# Recognition of Arabidopsis TPD1 protein homolog 1 by a helical minibinder

The target is TPD1 protein homolog 1 from *Arabidopsis thaliana*: NDFEGSNDRRSIALKARSFVSINENRTALSRKLLLSPDIGDGTNRIGQDCSKDDIVLFQGSTNPLPSGVPSYTVEIFNSCVSDCNIAEIHVSCGWFSSVRLVNPRVFRRLDYDDCLVNDGQPLGPGQSLSFQYANSFSYPLSVASVSCF

The starting binder has 67 residues in three helices: SLEEALQKYKALKGEMPKTVESLERFIKAAEELLEALIEDGEPKEDRENFERDLEFFRKELERRKAQ

This is the structural model for those sequences.
């Protein structure tokens, strides 16, 4: 039934989206975090300065490289609903390493546990980017800091 | 083989190497993985990127040994 104000069929905002062109250029496909109108977040920050919580990071497995090395896709999305450009996005990435080259303008390691997104350039409201990396295992990636403009 | 190198690397990367000895083993596994990638014919840009990662790990080992 339609409690659309509340409970969707639990496929929840985090995931039920499609990755139709995640390997090429992400376009507005991931802009809508799906998921349901009753996304249970009690907070709405209209007109507020941005914070790192406005950057949402998703990671999931994808097809291995032809050689058999496991591969993972990462999407980074600015969920800000107002004019909020977020730059200097740093991600906690441990000893990040990838068997396949990741475009360094999109994501690169600066030092232990410090990786830079988009070469420090801003993501505007609703914009996203994605990349794939390959390794025997995935890294726990999380947003560490941002700068608002 | 590539599969053997991947498994060895995975077994050592599950968490941050905590000692000089564990970092040395990790780096040796990464060197073996790089060699397997070369033999498997992985693209040049991917191999060069992994070599850069390996140099990063080696610099960290040097740091720990100097301290």
């Amino acid at each position: 039934n339609d409690f659309e104000g509340s409970n969707d069929r639990r496929s929840i905002a985090l995931k039920a989206r499609s990755f139709v062109s995640i390997n090429e250029n992400r376009t507005a496909l991931s802009r809508k975090l799906l998921l349901s109108p009753d996304i249970g977040d009690g907070t709405n920050r209209i007109g507020q300065d941005c914070s790192k919580d406005d950057i949402v990071l998703f990671q999931g497995s994808t097809n291995p490289l032809p050689s058999g090395v496991p591969s993972y896709t990462v999407e980074i999305f600015n969920s800000c609903v107002s004019d909020c450009n977020i730059a200097e996005i740093h991600v906690s990435c441990g000893w990040f390493s990838s068997v396949r080259l990741v475009n360094p303008r999109v994501f690169r390691r600066l030092d232990y546990d410090d990786c830079l997104v988009n070469d420090g350039q801003p993501l505007g409201p609703g914009q996203s980017l994605s990349f794939q990396y390959a390794n025997s295992f995935s890294y726990p990636l999380s947003v560490a800091s941002v700068s608002c403009f | 083989s590539l599969e053997e190198a991947l498994q060895k690397y995975k077994a050592l990367k599950g968490e941050m190497p905590k000692t000089v000895e564990s970092l040395e083993r990790f780096i040796k596994a990464a060197e073996e993985l790089l060699e397997a990638l070369i033999e498997d014919g992985e693209p040049k840009e991917d191999r060069e990127n992994f070599e850069r990662d390996l140099e990063f790990f080696r610099k960290e080992l040097e740091r720990r040994k100097a301290q």

The site consists mostly of loops. Binder helix 1 lies against target Val69 and Asn135 to Phe137. Helix 3 follows the target loop from Trp95 to Leu101 and reaches target Arg109 and Asp111 on a strand, while helix 2 touches target Val99.

All structures and binding outcomes here are computed predictions, with no assay behind them. Each design is compared with the parent sequence, the best so far. Residues belong to the binder unless assigned to the target.

## 1. E3Q, Y9F, K13V, M16Q

Together, E3Q, Y9F and K13V in helix 1 and M16Q in the following loop are predicted to be severely damaging. In the parent sequence, Tyr9 rests on target Asn135 and Phe137, and Met16 on target Trp95 and Tyr112. The mutant cannot be placed reliably, so its contacts cannot identify a cause.

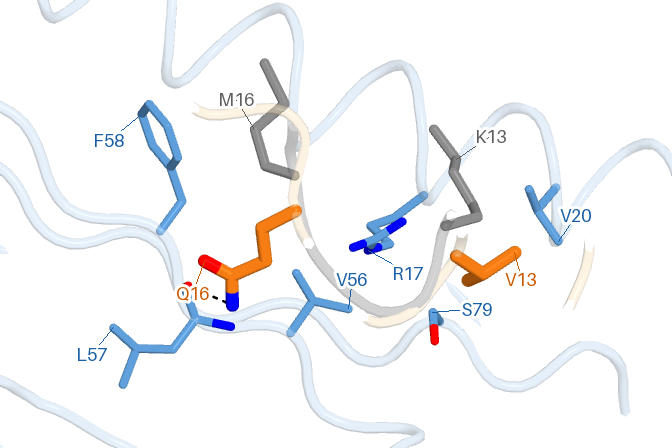
M16Q and K13V near target Val56, Leu57 and Phe58, with the parent overlaid on the new pose (old side chains gray, new ones orange, target residues blue). Throughout, dashed lines are the polar contacts of just the one model drawn; the text counts only contacts that most of the models share.

## 2. M16Q

Alone, M16Q is predicted to be damaging. Glutamine only grazes target Trp95 and Tyr112, against which methionine packs, so a polar amide may cover these rings less well. Pro17, Leu23 and Phe26 gain contacts with target Trp95, but Glu45 leaves target Leu101. The parent sequence stands.

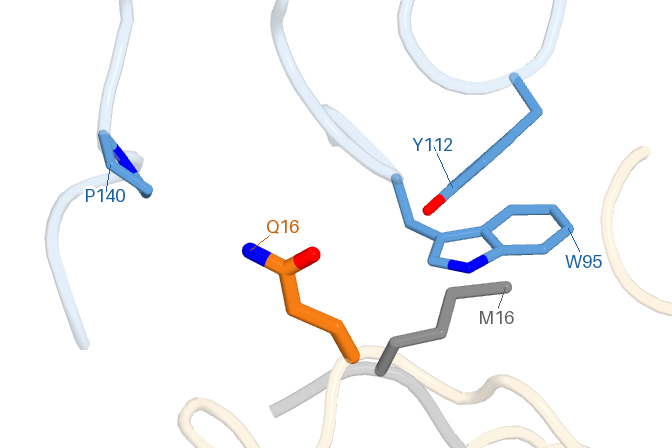
M16Q with target Trp95, Tyr112 and Pro140.

## 3. Y9F

Y9F by itself is predicted to be advantageous and is carried forward. The ring still lies against target Asn135 and Phe137, suggesting that this patch needs no hydroxyl, a group that is costly to bury unpaired. Elsewhere, Phe26 replaces Met16 against target Trp95, and Asp53 loses its hydrogen bond to target Ser97.

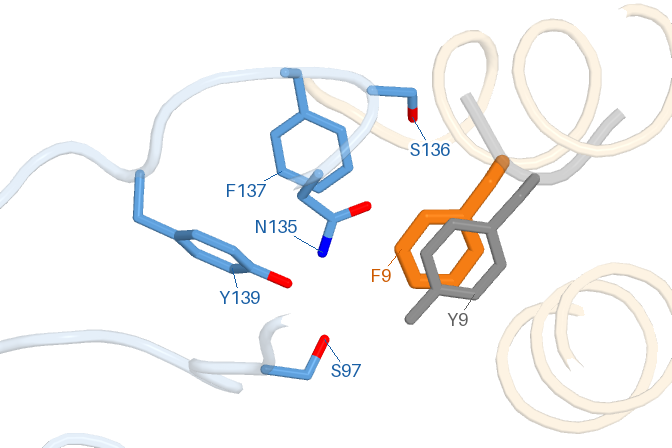
Y9F with target Asn135, Ser136 and Phe137.

## 4. N49Q

N49Q, in helix 3, is predicted to be highly damaging. Asn49 hydrogen-bonds to the backbone of target Ser98 and touches target Leu101, whereas the glutamine variant has no dependable binding mode. Both residues carry an amide, so the likely problem is reach: an extra methylene may misalign the bond.

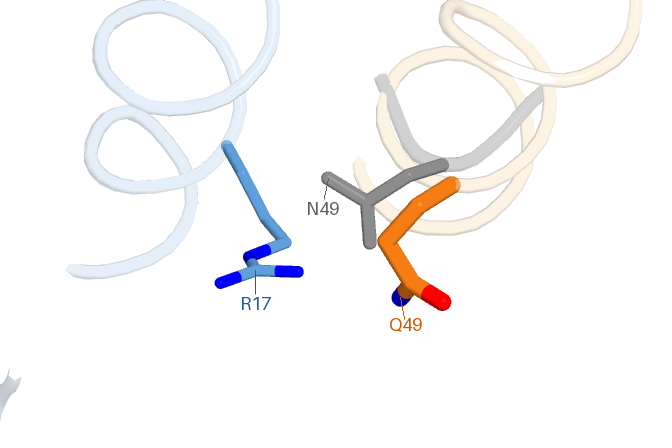
N49Q and target Arg17, with the parent superposed on the new pose.

## 5. K10S, L37N, F50V

Severe damage is predicted for K10S, L37N and F50V, one in each helix. In the parent sequence, Lys10 makes a backbone hydrogen bond with target Ser136, while Leu37 and Phe50 meet target Val99. Smaller or polar replacements plausibly strip that valine of its hydrophobic cover, though the mutant's placement is too uncertain to tell.

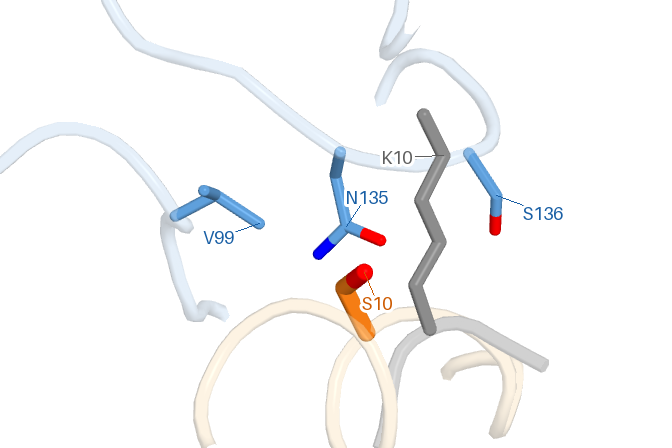
K10S with target Val99, Asn135 and Ser136, the parent overlaid on the new pose.

## 6. K13I, E42T, F56Q

The combination of K13I, E42T and F56Q is predicted to be very damaging, and no convincing complex emerges. Before mutation, Lys13 touches target Phe137, loop residue Glu42 hydrogen-bonds to target Ser67, and Phe56 spans target Trp95, Arg109, Asp111 and Tyr112. Losing that broad aromatic contact is a possible cause, but it is not tested separately.

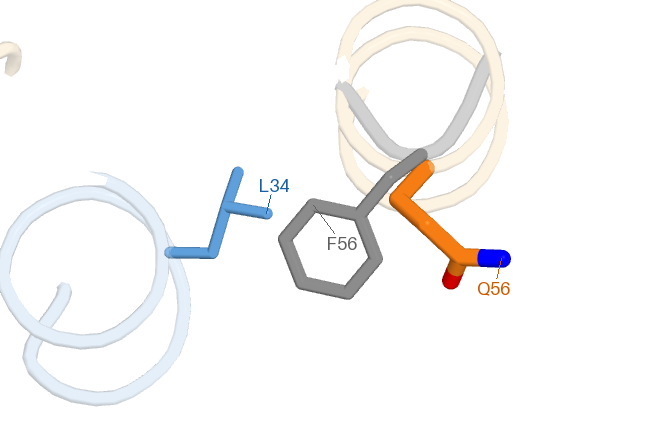
F56Q and target Leu34, with the parent aligned to the new pose.

## 7. F9Y, K13Q, E15A, M16Q

F9Y, K13Q, E15A and M16Q are predicted to be strongly damaging as a set, leaving the binder's position unresolved. The design reverses the favorable Y9F and also changes Lys13, another partner of target Phe137. Glu15 and Met16 have little or no target contact in this parent sequence.

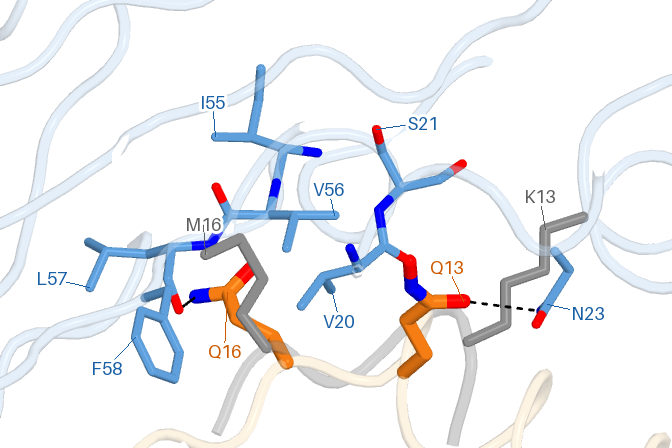
M16Q and K13Q near target Val20, Val56 and Phe58, with the parent overlaid on the new pose.

## 8. E3Q, L23V, F26L, K59A

E3Q, L23V, F26L and K59A are jointly predicted to be advantageous, and all enter the parent sequence. In helix 2, Val23 and Leu26 maintain the packing against target Trp95, so smaller hydrophobic groups appear sufficient there. Gln3 newly brushes target Ser67 and Gly68, and position 59 stays out of contact. The gain cannot be assigned to any one mutation.

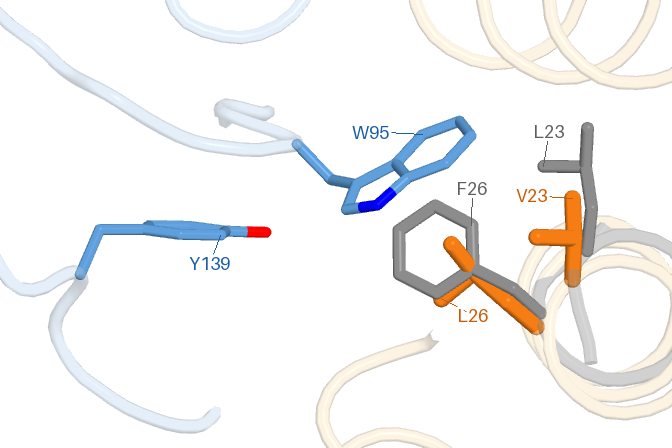
F26L and L23V with target Trp95 and Tyr139.

## 9. K10F, E42H, E45T, F57T

For K10F, E42H, E45T and F57T, the predicted effect is severely damaging, with no trustworthy pose. The mutations alter the hydrogen-bond partners of target Ser136 and Ser67, as well as Glu45, which lightly touches target Leu101. They also remove the Phe57 ring from target Trp95 and Ser97, a space that threonine probably cannot fill.

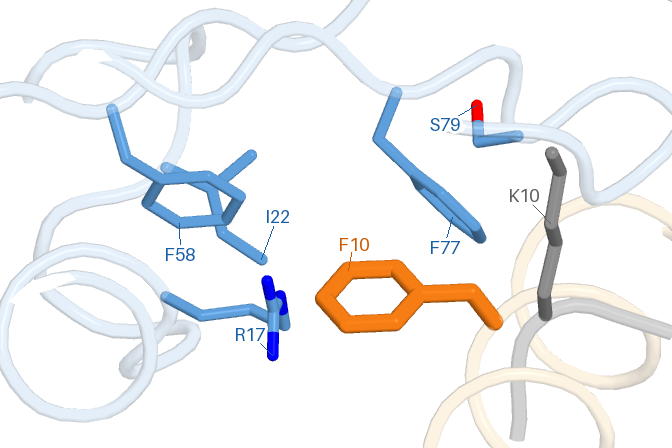
K10F near target Phe58 and Phe77, with the parent superposed on the new pose.

## 10. K13V, M16Q, V20P, R63K

An advantage is predicted for K13V, M16Q, V20P and R63K, which are all retained. Val13 preserves the contact with target Phe137, and Lys63 the salt bridge to target Asp111. Positions 16 and 20 make no lasting target contact. Lys10 loses its backbone bond to target Ser136 and Phe57 leaves target Ser97, so the contacts do not readily explain the gain.

Every mutation of design 1 is now present. Met16 has already left the interface before this step, which may be why glutamine is accommodated here but not in design 2.

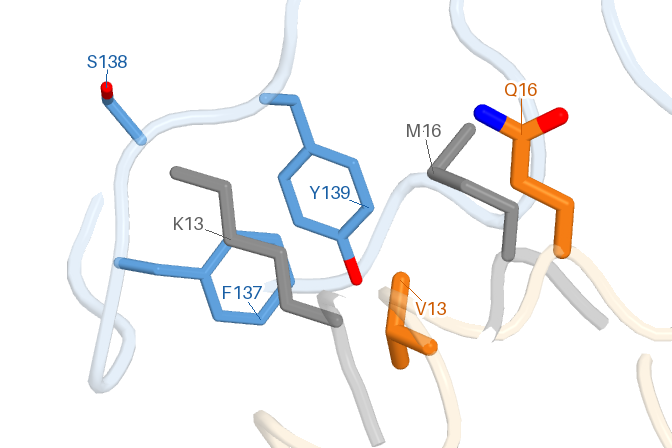
K13V and M16Q with target Phe137, Ser138 and Tyr139.

## 11. S1G, R47L, R52E

S1G at the amino terminus, with R47L and R52E in helix 3, is predicted to be advantageous, giving a new parent sequence. Only position 52 reaches the target, and only lightly. Exchanging a positive charge for a negative one near target Arg109 may relieve repulsion, although no salt bridge appears and the mutation is not isolated.

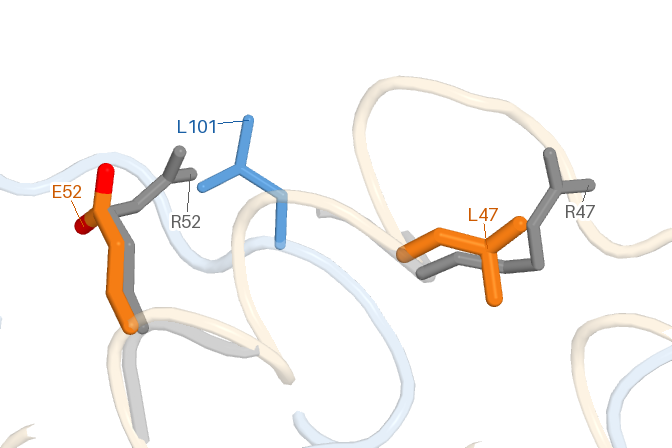
R52E and R47L with target Leu101.

## 12. K10L, V13Y, F56I, F57M

Combining K10L, V13Y, F56I and F57M is predicted to be highly damaging, and no reliable arrangement is found. Tyrosine may crowd target Phe137, against which Lys10 and Val13 previously lie. Meanwhile, aliphatic chains at positions 56 and 57 may match the flat indole of target Trp95 less well than phenyl rings do.

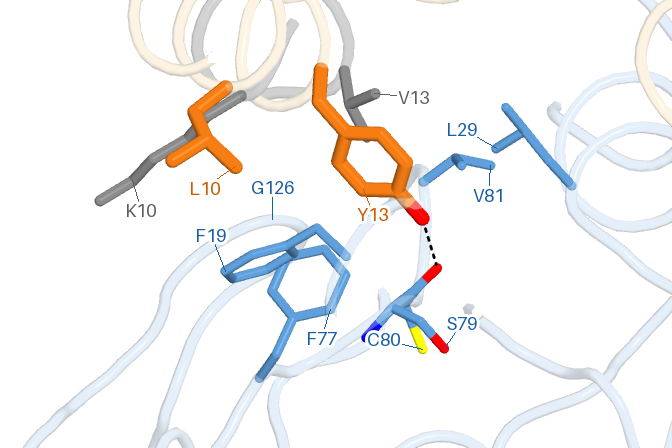
V13Y and K10L near target Phe19, Phe77 and Val81, with the parent aligned to the new pose.

## 13. D46I

The single mutation D46I, in helix 3, is predicted to be severely damaging. Aspartate lies against target Arg100 and hydrogen-bonds to the backbone of target Leu101. Isoleucine cannot make that side-chain bond and meets target Val99 instead. Its hydrophobic contact apparently fails to replace the polar one, even with Leu2 now touching target Ser67.

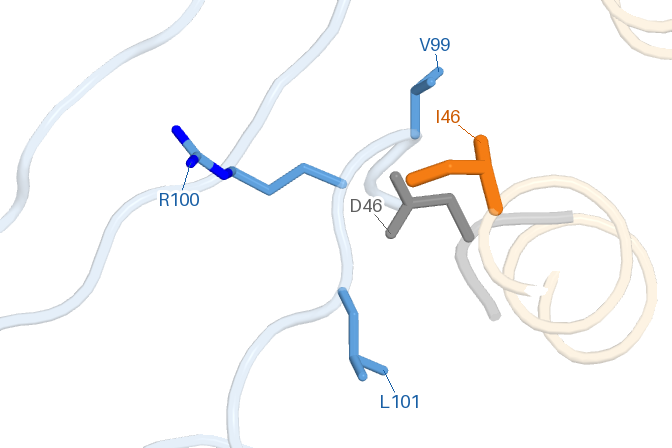
D46I with target Val99, Arg100 and Leu101.

## 14. E42L, E45F, N49M, R64W

E42L, E45F, N49M and R64W are predicted to be very damaging together, and the pose becomes uncertain. Leucine and methionine cannot reproduce the hydrogen bonds of Glu42 to target Ser67 and Asn49 to target Ser98, which may explain the result. Bulky rings also replace Glu45 beside target Leu101 and Arg64 beside target Trp95.

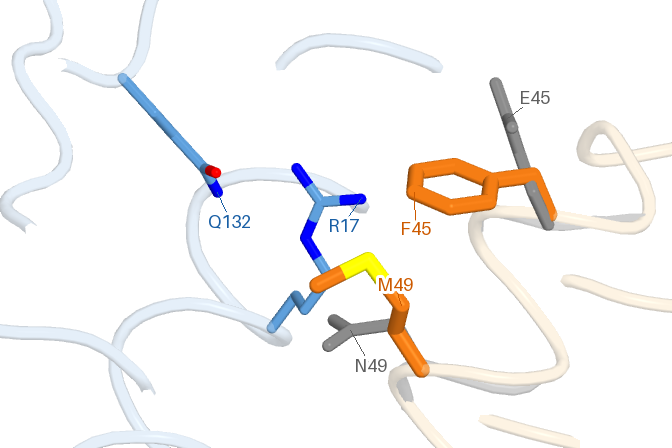
N49M and E45F near target Arg17 and Gln132, with the parent overlaid on the new pose.

## 15. Q3E, V13P, K28E, E51Q

The set Q3E, V13P, K28E and E51Q is predicted to be strongly damaging. The binder shifts: Pro13 only skims target Phe137, Lys10 leaves that ring, and Leu6 loses its packing and backbone bond with target Ser136. New contacts by Leu6 and Phe9 apparently do not compensate. Proline may distort helix 1, although position 3 also loses its faint contacts. Positions 28 and 51 remain outside the interface.

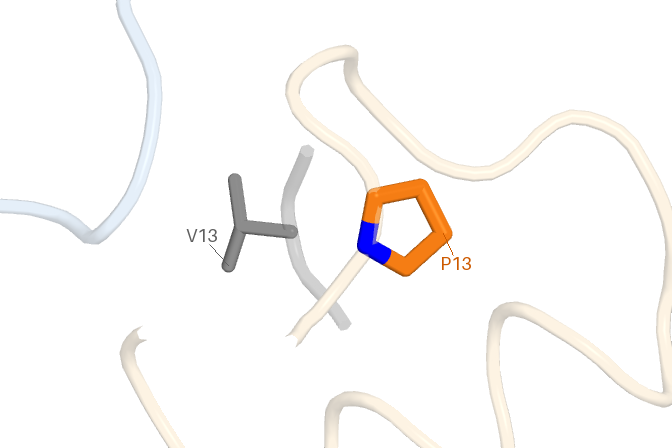
V13P, with the parent superposed on the new pose.

## The resulting binder

Design 11 is the best overall and is predicted to bind far better than the starting design, through a confidently modelled interface. It accumulates the mutations of designs 3, 8, 10 and 11.

Its sequence is: GLQEALQKFKALVGEQPKTPESVERLIKAAEELLEALIEDGEPKEDLENFEEDLEFFRAELEKRKAQ

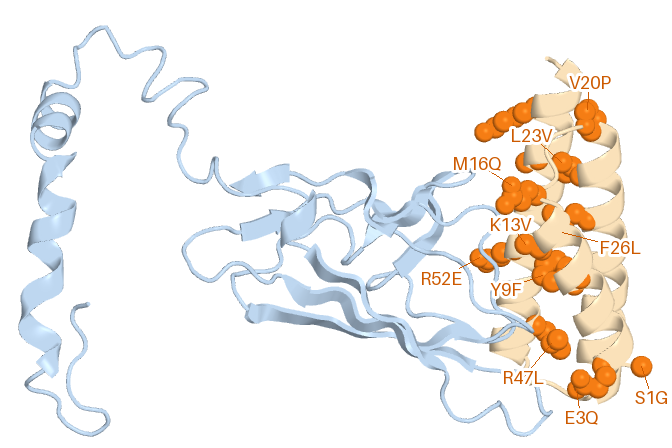
The final complex, with the target pale blue, the binder pale orange and side chains that differ from the start as orange spheres.

## What the target wants

The predictions favor hydrophobic cover at three places. Target Trp95 takes aromatic Phe56 and Phe57, together with Pro17, Val23 and Leu26. Target Phe137 takes phenylalanine in preference to tyrosine at position 9, alongside Lys10 and compact Val13. Target Val99 takes Leu37 and Phe50.

They also favor short polar side chains facing the target backbone: Asp46 for target Leu101 and Asn49 for target Ser98, each supported by a single mutation. The best design further keeps Glu42 for target Ser67, acidic Asp53 opposite target Arg109, and basic Lys63 opposite target Asp111.

The clearest changes to avoid are lengthening Asn49 and making position 46 hydrophobic. On the weaker evidence of combined mutations, the predictions also disfavor removing the rings at positions 56 and 57, thinning the cover of target Val99, and placing proline within helix 1.